Student: The binder covers a largely helical surface of Aureispira glutathione peroxidase, along with neighboring loops and the end of the chain.

The target sequence is: MSTTSPKSIHTFQIDGLTGGQINFSDYAGKKILLVNVASQCGLTAQYAQLEEMYRNFSDNFVIIACPANNFGAQEPGSNQEIEQFCSTTYQISFPMTTKISVKGNDMHSLYHFVTQKTLNGLQDSDVSWNFQKYIFDEAGYLTHVFAPTVEPADERILAALDIQL

The starting 74-residue minibinder is: MRPRRAYNFAGVKRSKNFFKLFVAAVRYAGKLRRSGGRGDEAELRRILERARRFSPEERAVVLFAFEEQLARRQ

This is the structural model for those sequences.
């Protein structure tokens, strides 16, 4: 059986919303919650949960949020508009990427990785809507995939992040 | 569509057990939303009693998240 060893997310980098690069190797030793996001309609409650989780437990994990316009055109603005909206309206404190595609022919290479079992070692998936969650262990290997409707503070997500209440 | 109001609580200090209260309230709101408004009164009472240990500002964060969860569509 040909086994390409699964890749760690630590081998990736992606442009940061405010400039520079997010180098995933900088988060070695922490779990990573990767989530595609959009700023319009119905999404605000999950932002509040994500921010409170991050504020309370950022020593143990990081959230990386990827703005994407693939679903319902719910992230139509420029990166500058997204940055201003997030900083002034939501006061989000976790890292965000520039707007990327998370589905289809123009999907970012990070999302090729997280959606293909041969690359991530866990499972195939398709991003089904805004707020799909991918969780990586402290060595950067994919351990969990959660559908958009699973709330960030769901018992299963907290368990996956080793968050004890 | 914009959120109904801004999440504007960066300056609120969260005490050690704040997140436990936050999660309890959000989960209760989710149960309430899914049941069409039928909730466990004893569970709500326990959440309210726990909330008394927190500052008014911390309780405002929890109330915001509770209301957002109740208003959410499935």
């Amino acid at each position: 059986m040909s086994t390409t060893s699964p890749k760690s997310i630590h081998t990736f980098q992606i442009d940061g919303l405010t400039g520079g690069q997010i180098n995933f190797s900088d988060y070695a030793g922490k779990k990573i919650l990767l989530v595609n996001v959009a700023s319009q309609c119905g999404l605000t409650a999950q932002y509040a949960q994500l921010e409170e989780m991050y504020r309370n437990f950022s020593d143990n994990f990081v959230i990386i949020a990827c703005p994407a316009n693939n679903f319902g055109a719910q992230e139509p603005g420029s990166n500058q508009e997204i940055e201003q909206f997030c900083s002034t309206t939501y006061q989000i404190s976790f890292p965000m990427t520039t707007k990327i595609s998370v589905k289809g022919n123009d999907m970012h290479s990070l999302y090729h990785f997280v959606t293909q079992k041969t690359l991530n070692g866990l499972q195939d998936s398709d991003v089904s809507w805004n707020f799909q969650k991918y969780i990586f262990d402290e060595a950067g290997y994919l351990t969990h995939v959660f559908a958009p409707t699973v709330e960030p503070a769901d018992e299963r997500i907290l368990a996956a992040l080793d968050i004890q209440l | 569509m914009r959120p109904r109001r801004a999440y504007n609580f960066a300056g609120v200090k969260r005490s050690k057990n704040f997140f436990k209260l936050f999660v309890a309230a959000v989960r209760y709101a989710g149960k309430l939303r899914r049941s069409g408004g039928r909730g466990d009164e004893a569970e709500l009472r326990r959440i309210l009693e726990r909330a008394r240990r927190f500052s008014p500002e911390e309780r405002a964060v929890v109330l915001f998240a509770f209301e957002e969860q109740l208003a959410r569509r499935q």

Tutor: All the structures and outcomes here are model predictions, untested by experiment. The binder's first helix lies against target residues including Gln49, Glu52 and Leu165, while its third helix and terminal loops flank that patch. Each variant is compared with the current lead, initially this design.

Student: Does the variant with Pro3 to Leu, Val23 to Ile and Arg72 to Gln bind more tightly?

Tutor: No, predicted binding is weaker. In helix 1, position 23 trades target Leu165 for Ala153. In the tail, Gln72 touches target Leu43 but loses arginine's salt bridge to Glu151. Position 3 makes no lasting contact either way.

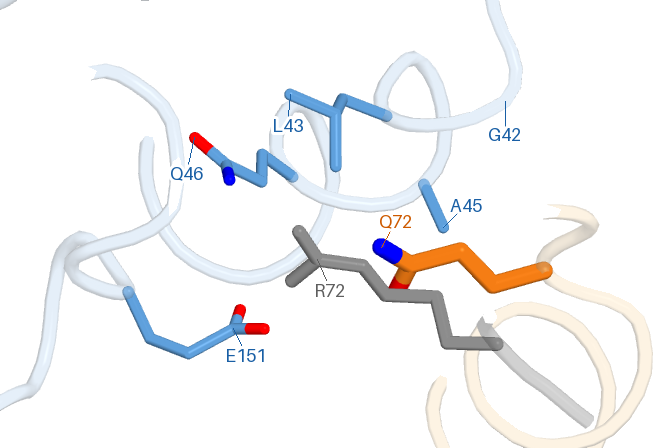
Arg72 to Gln near target Leu43 and Glu151, with the old side chain gray, the new orange and target residues blue. Only one of the repeated predictions is pictured each time, with dashes for its possible hydrogen bonds; the discussion ignores those that don't recur across predictions.

Student: Do Val23 to Tyr, Val26 to Asn and Gln69 to Tyr enhance binding?

Tutor: No, they sharply reduce predicted binding, leaving no reliable pose. The valines rest against target Leu165 and Gln49, where bulky or polar replacements may fit poorly. Gln69 only grazes the target.

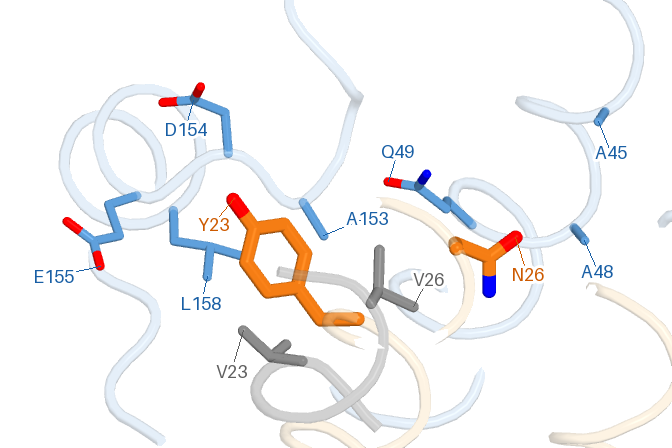
Val23 to Tyr and Val26 to Asn near target Gln49 and Ala153.

Student: Tell me plainly whether Arg14 to Val, Phe18 to Ile and Phe19 to Met help or harm.

Tutor: They harm predicted binding badly, and placement becomes uncertain. Valine cannot keep Arg14's salt bridge to target Glu52, and methionine may poorly replace Phe19's ring against target Met53, Phe57, Leu158 and Leu165.

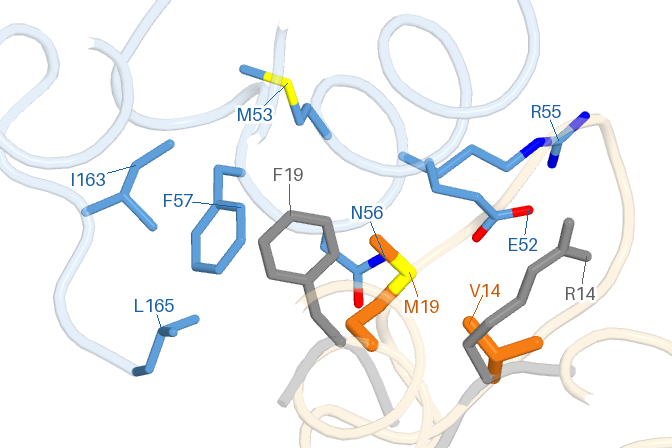
Phe19 to Met and Arg14 to Val on the lead's pose, near target Glu52 and Phe57.

Student: Arg14 to Lys, Phe18 to Tyr and Arg27 to Ile: tighter, looser or the same?

Tutor: Much looser in the model, with no dependable pose. Lysine keeps the charge, and Phe18 is peripheral. Isoleucine, however, cannot reproduce Arg27's salt bridge to target Glu155 or its hydrogen bond to the Ala153 backbone, a plausible cost.

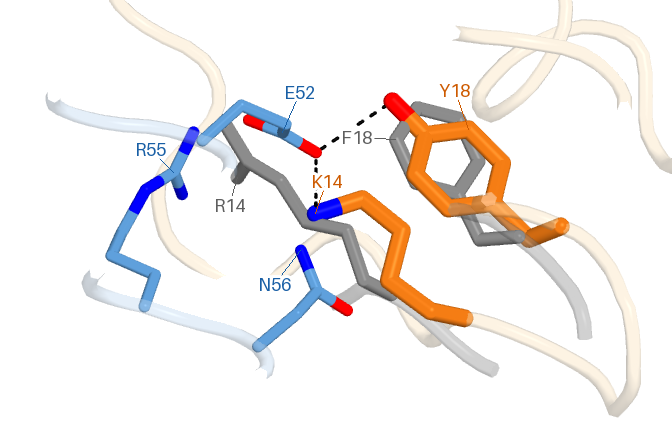
Arg14 to Lys and Phe18 to Tyr near target Glu52, Arg55 and Asn56.

Student: What is the net effect of Pro3 to Val, Phe19 to Tyr and Phe22 to Gln?

Tutor: A large predicted loss, with the arrangement unresolved. Tyrosine may push a hydroxyl into a mostly greasy pocket, while glutamine removes the ring lying against target Gln49 and Glu52.

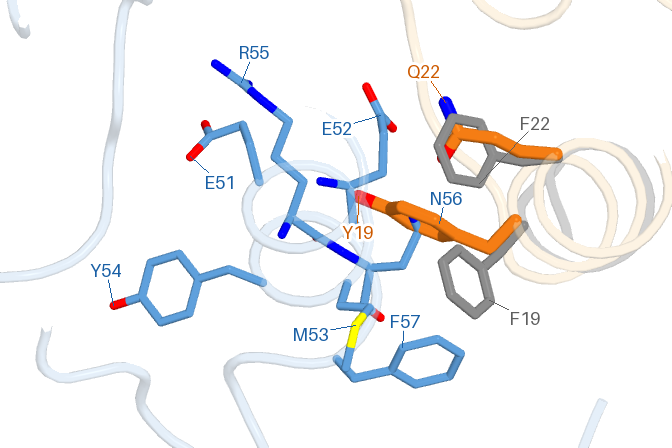
Phe19 to Tyr and Phe22 to Gln on the lead's pose, near target Glu52 and Phe57.

Student: How do Pro3 to Ala, Phe19 to Trp and Arg72 to Gln compare with the current lead?

Tutor: This variant is predicted to outperform it and becomes the lead. Trp19 keeps phenylalanine's contacts, reaches target Ile163 and hydrogen-bonds to the Gln164 backbone. Gln72 now hydrogen-bonds to target Glu151. Since Gln72 also appears in a weaker variant, the larger ring is the likelier contributor.

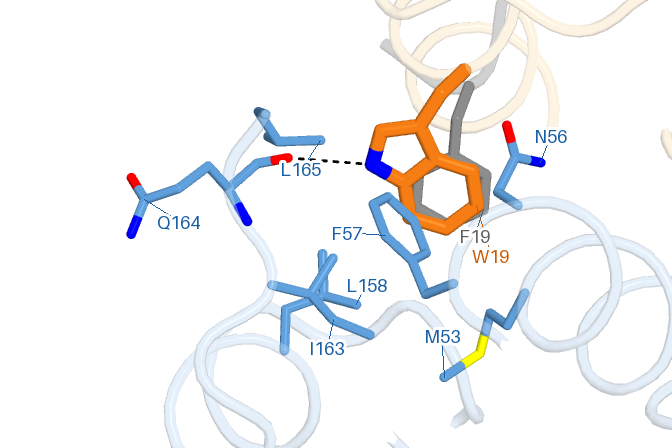
Phe19 to Trp among target Phe57, Ile163, Gln164 and Leu165.

Student: Is binding tighter with Phe9 to Tyr, Val62 to Ala and Gln74 to Leu?

Tutor: No, it is predicted to be far weaker, without a trustworthy pose. Phe9, in the opening loop, lies against target residues including Glu52, Arg55 and Tyr90. Gln74 brushes target Leu43. Val62 has no steady target contact, so shrinking it might disturb the binder's own fold.

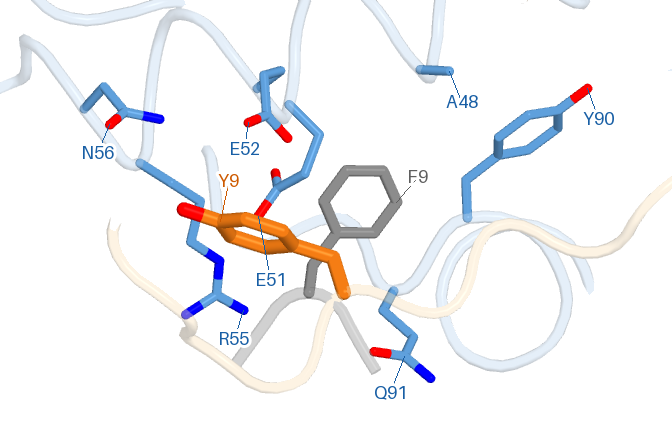
Phe9 to Tyr near target Glu52, Arg55 and Tyr90.

Student: Do Phe9 to Tyr, Leu21 to Phe and Gln69 to Thr enhance binding?

Tutor: Yes, in the prediction, and all three carry forward. The contacts don't readily explain it: Tyr9 keeps only a backbone hydrogen bond to target Gln91, Phe21 has no steady partner, and Thr69 holds target Gln49 but releases Glu151. Binder Ala10 does gain backbone bonds to target Arg55 and Gln91. Evidently Tyr9 can be tolerated.

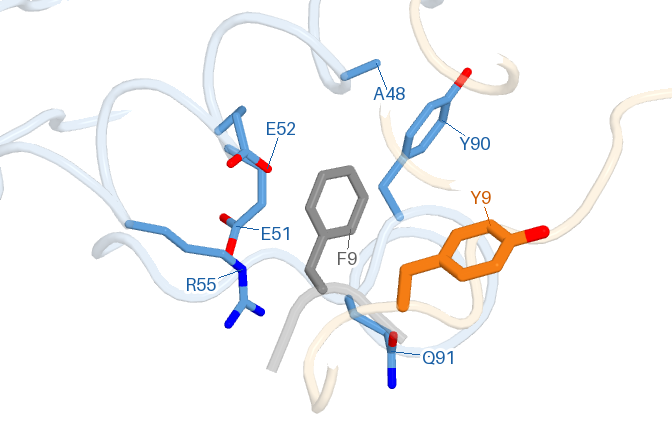
Phe9 to Tyr near target Arg55 and Gln91.

Student: Do Asn8 to Ala, Gln72 to Glu and Gln74 to Arg help or harm?

Tutor: They harm computed binding. Glu72 puts a negative charge beside target Glu151, where glutamine makes a hydrogen bond, so repulsion may outweigh Arg74's packing against target Thr149. Position 8 stays marginal.

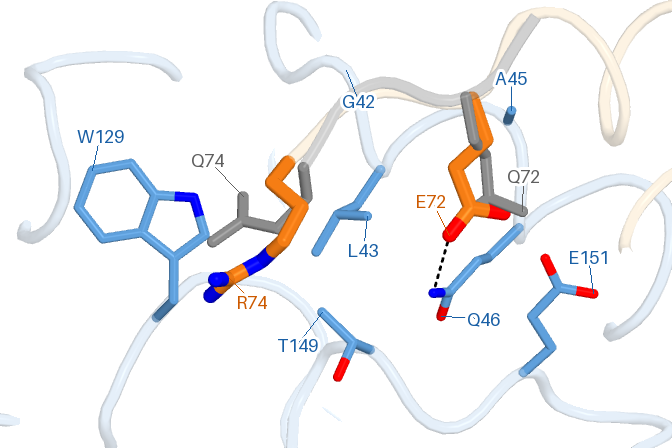
Gln72 to Glu and Gln74 to Arg near target Thr149 and Glu151.

Student: What is the verdict on Met1 to Leu, Arg4 to Leu and Tyr7 to Phe?

Tutor: About the same predicted binding, so the lead stays. Binder positions 4 and 7 give up contacts with target Thr89 and Tyr90, while binder Tyr9 settles against target Arg55 and Gln91, perhaps compensating.

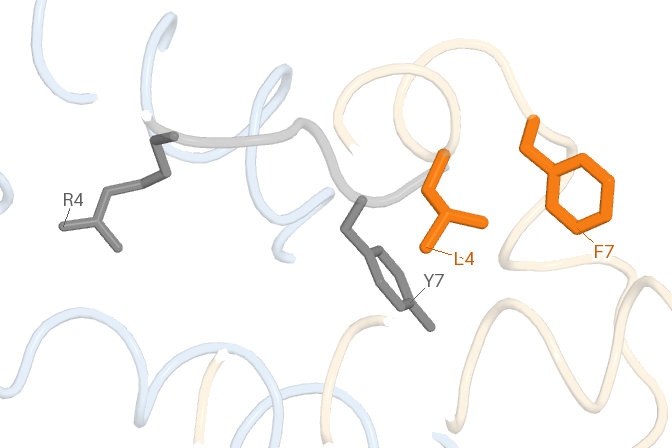
Arg4 to Leu and Tyr7 to Phe, with the lead overlaid on the new pose and no target residue close enough to draw.

Student: What is the net effect of Arg4 to Ser, Tyr7 to Thr and Arg73 to Thr?

Tutor: Essentially none is predicted, and they aren't kept. Positions 4 and 7 let go of the target, suggesting those contacts are dispensable. Thr73 preserves the hydrogen bond to target Gly42, which joins backbones and needs no arginine.

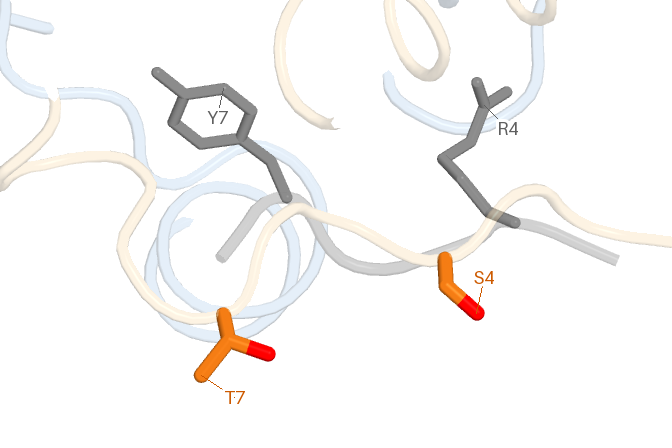
Arg4 to Ser and Tyr7 to Thr, with the lead overlaid on the new pose and no target residue close enough to draw.

Student: How does the variant with Val26 to Arg, Arg34 to Leu and Glu68 to Gln compare?

Tutor: Its expected affinity falls far short, and it finds no convincing pose. Arginine may crowd Val26's spot against target Gln49. Glu68, in helix 3, touches target Ala45 and Ala48 and hydrogen-bonds to Tyr90, a bond an amide might weaken.

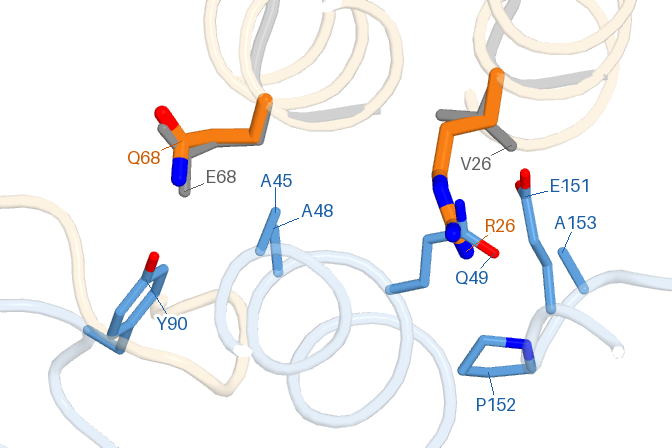
Glu68 to Gln and Val26 to Arg on the lead's pose, near target Gln49 and Tyr90.

Student: Do Ala10 to Ser, Trp19 to Phe and Thr69 to Gln give tighter binding?

Tutor: No, modelled binding weakens. The smaller ring loses target Leu158 and Ile163, Ser10 loses its backbone bonds, and binder Arg14 loses its salt bridge. Gln69 regains target Glu151, apparently not enough to compensate.

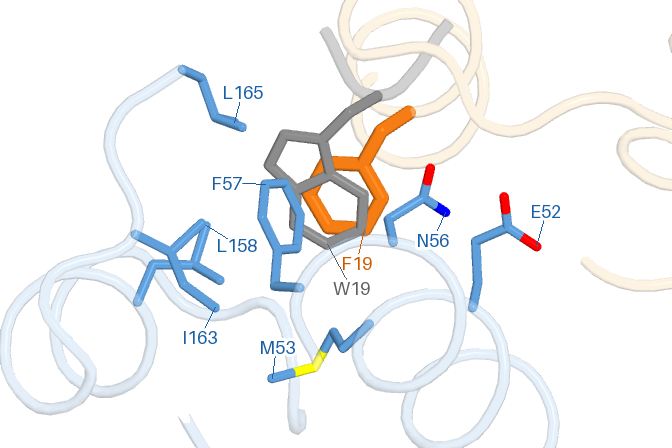
Trp19 to Phe near target Leu158 and Ile163.

Student: Do Arg4 to Asn, Val26 to Pro and Phe64 to His enhance binding?

Tutor: No, predicted binding drops steeply, with no well-defined complex. Proline may distort helix 1, and histidine offers a smaller, more polar ring where Phe64 meets target Ala48 and Tyr90. Position 4 is less suspect, having tolerated other replacements.

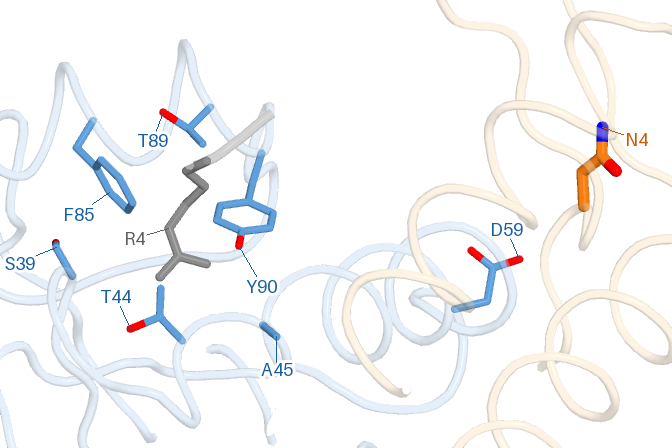
Arg4 to Asn on the lead's pose, near target Thr89 and Tyr90.

Student: Do Arg4 to Pro, Arg27 to Glu and Gln72 to Asn help or harm?

Tutor: They do heavy harm in the model. Glu27 loses the bond to target Ala153 and brings a like charge near Glu155. Asn72 seems too short to reach target Gln46 and Glu151, and Pro4 loses contact too.

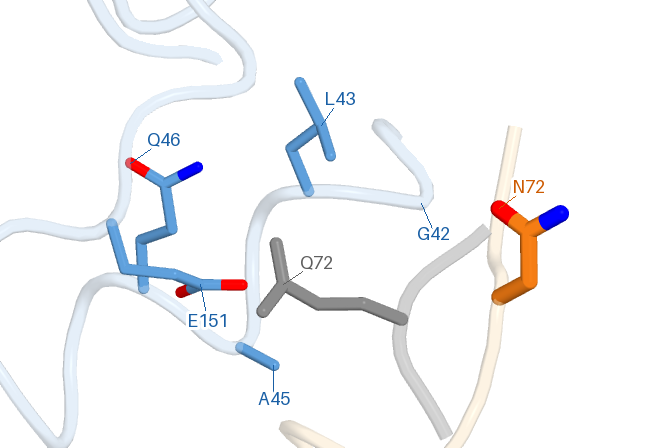
Gln72 to Asn near target Leu43, Gln46 and Glu151.

Student: Arg50 to Ala, Glu58 to Gln and Gln74 to Leu: tighter, looser or the same?

Tutor: Tighter by prediction, making this the current lead. Leu74 packs against target Leu43 and Thr149, which glutamine only skims, so a nonpolar tip plausibly suits that patch. Yet Leu74 also appears in a much weaker variant, and positions 50 and 58, though lacking steady target contacts, could act indirectly.

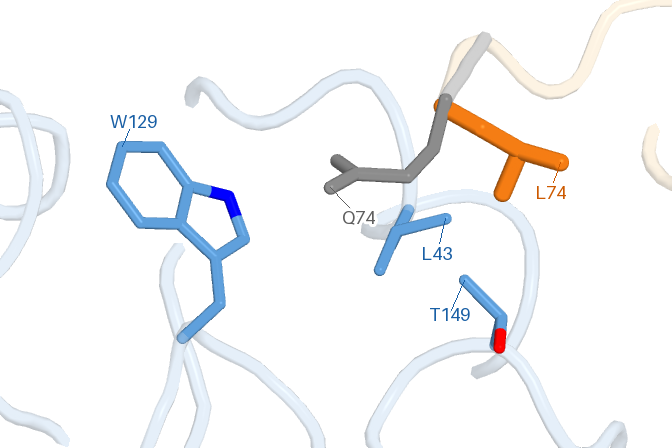
Gln74 to Leu near target Leu43, Trp129 and Thr149.

Student: What is the net effect of Arg5 to Leu, Arg27 to Glu and Arg73 to Leu?

Tutor: A predicted loss. Leu5 still touches target Tyr90 but cannot hydrogen-bond to its backbone as arginine does. Glu27 loses target Ala153 and Glu155, while Leu73 keeps the backbone bond to target Gly42.

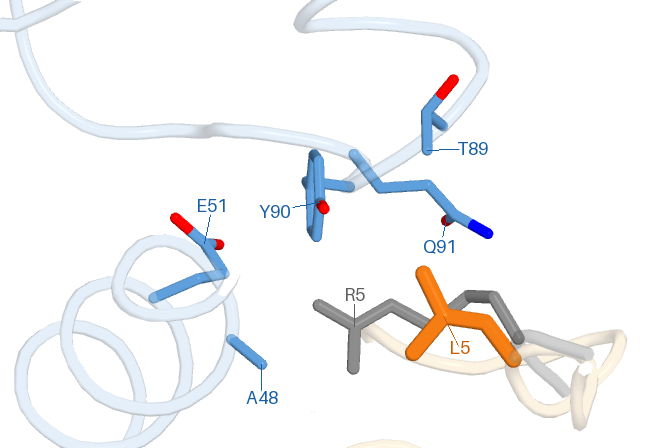
Arg5 to Leu near target Tyr90 and Gln91.

Student: How do Tyr9 to Phe, Trp19 to Phe and Glu68 to Asp compare with the current lead?

Tutor: They fall far short in predicted affinity, and the binder shifts. Phe9 loses the hydrogen bonds Tyr9 now makes to target Glu52. Phe19 gives up target Leu158, Ile163 and Gln164, and the shorter Asp68 loses target Ala45, Ala48 and Tyr90.

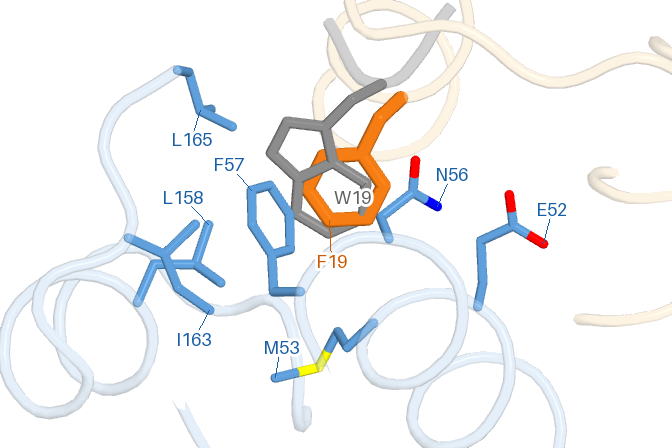
Trp19 to Phe among target Phe57, Leu158 and Ile163.

Student: Which design is best overall?

Tutor: The lead that adds Ala50, Gln58 and Leu74 to the earlier Ala3, Tyr9, Trp19, Phe21, Thr69 and Gln72. It has a confidently modelled interface and far better predicted binding than the start.

Its sequence is: MRARRAYNYAGVKRSKNFWKFFVAAVRYAGKLRRSGGRGDEAELRRILEAARRFSPEQRAVVLFAFEETLAQRL

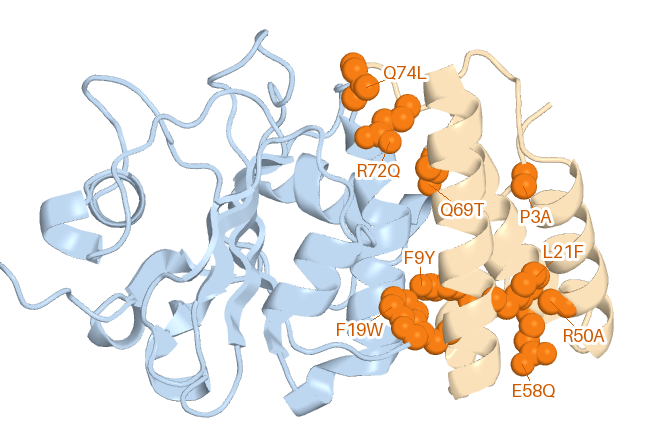
The final complex, with the target pale blue, the binder pale orange and side chains differing from the start as orange spheres.

Student: What does this target want from a binder?

Tutor: Mutations come in groups, so individual roles are inferred. The predictions favor tryptophan at binder position 19, filling the target's pocket of Met53, Phe57, Leu158, Ile163 and Leu165, supported by Phe22 and compact valines at 23 and 26. They favor arginines at 14 and 27 near target Glu52 and Glu155, and Tyr9 hydrogen-bonding to Glu52. Binder Phe64 and the long, acidic Glu68 suit target Ala48 and Tyr90, while Gln72 bonds to target Gln46 and Glu151, and nonpolar Leu74 covers Leu43. Binder positions 4 and 7 are forgiving. The predictions disfavor acids at 27 or 72, smaller side chains at 19, shorter ones at 68 or 72, and bulky residues or proline in place of those valines.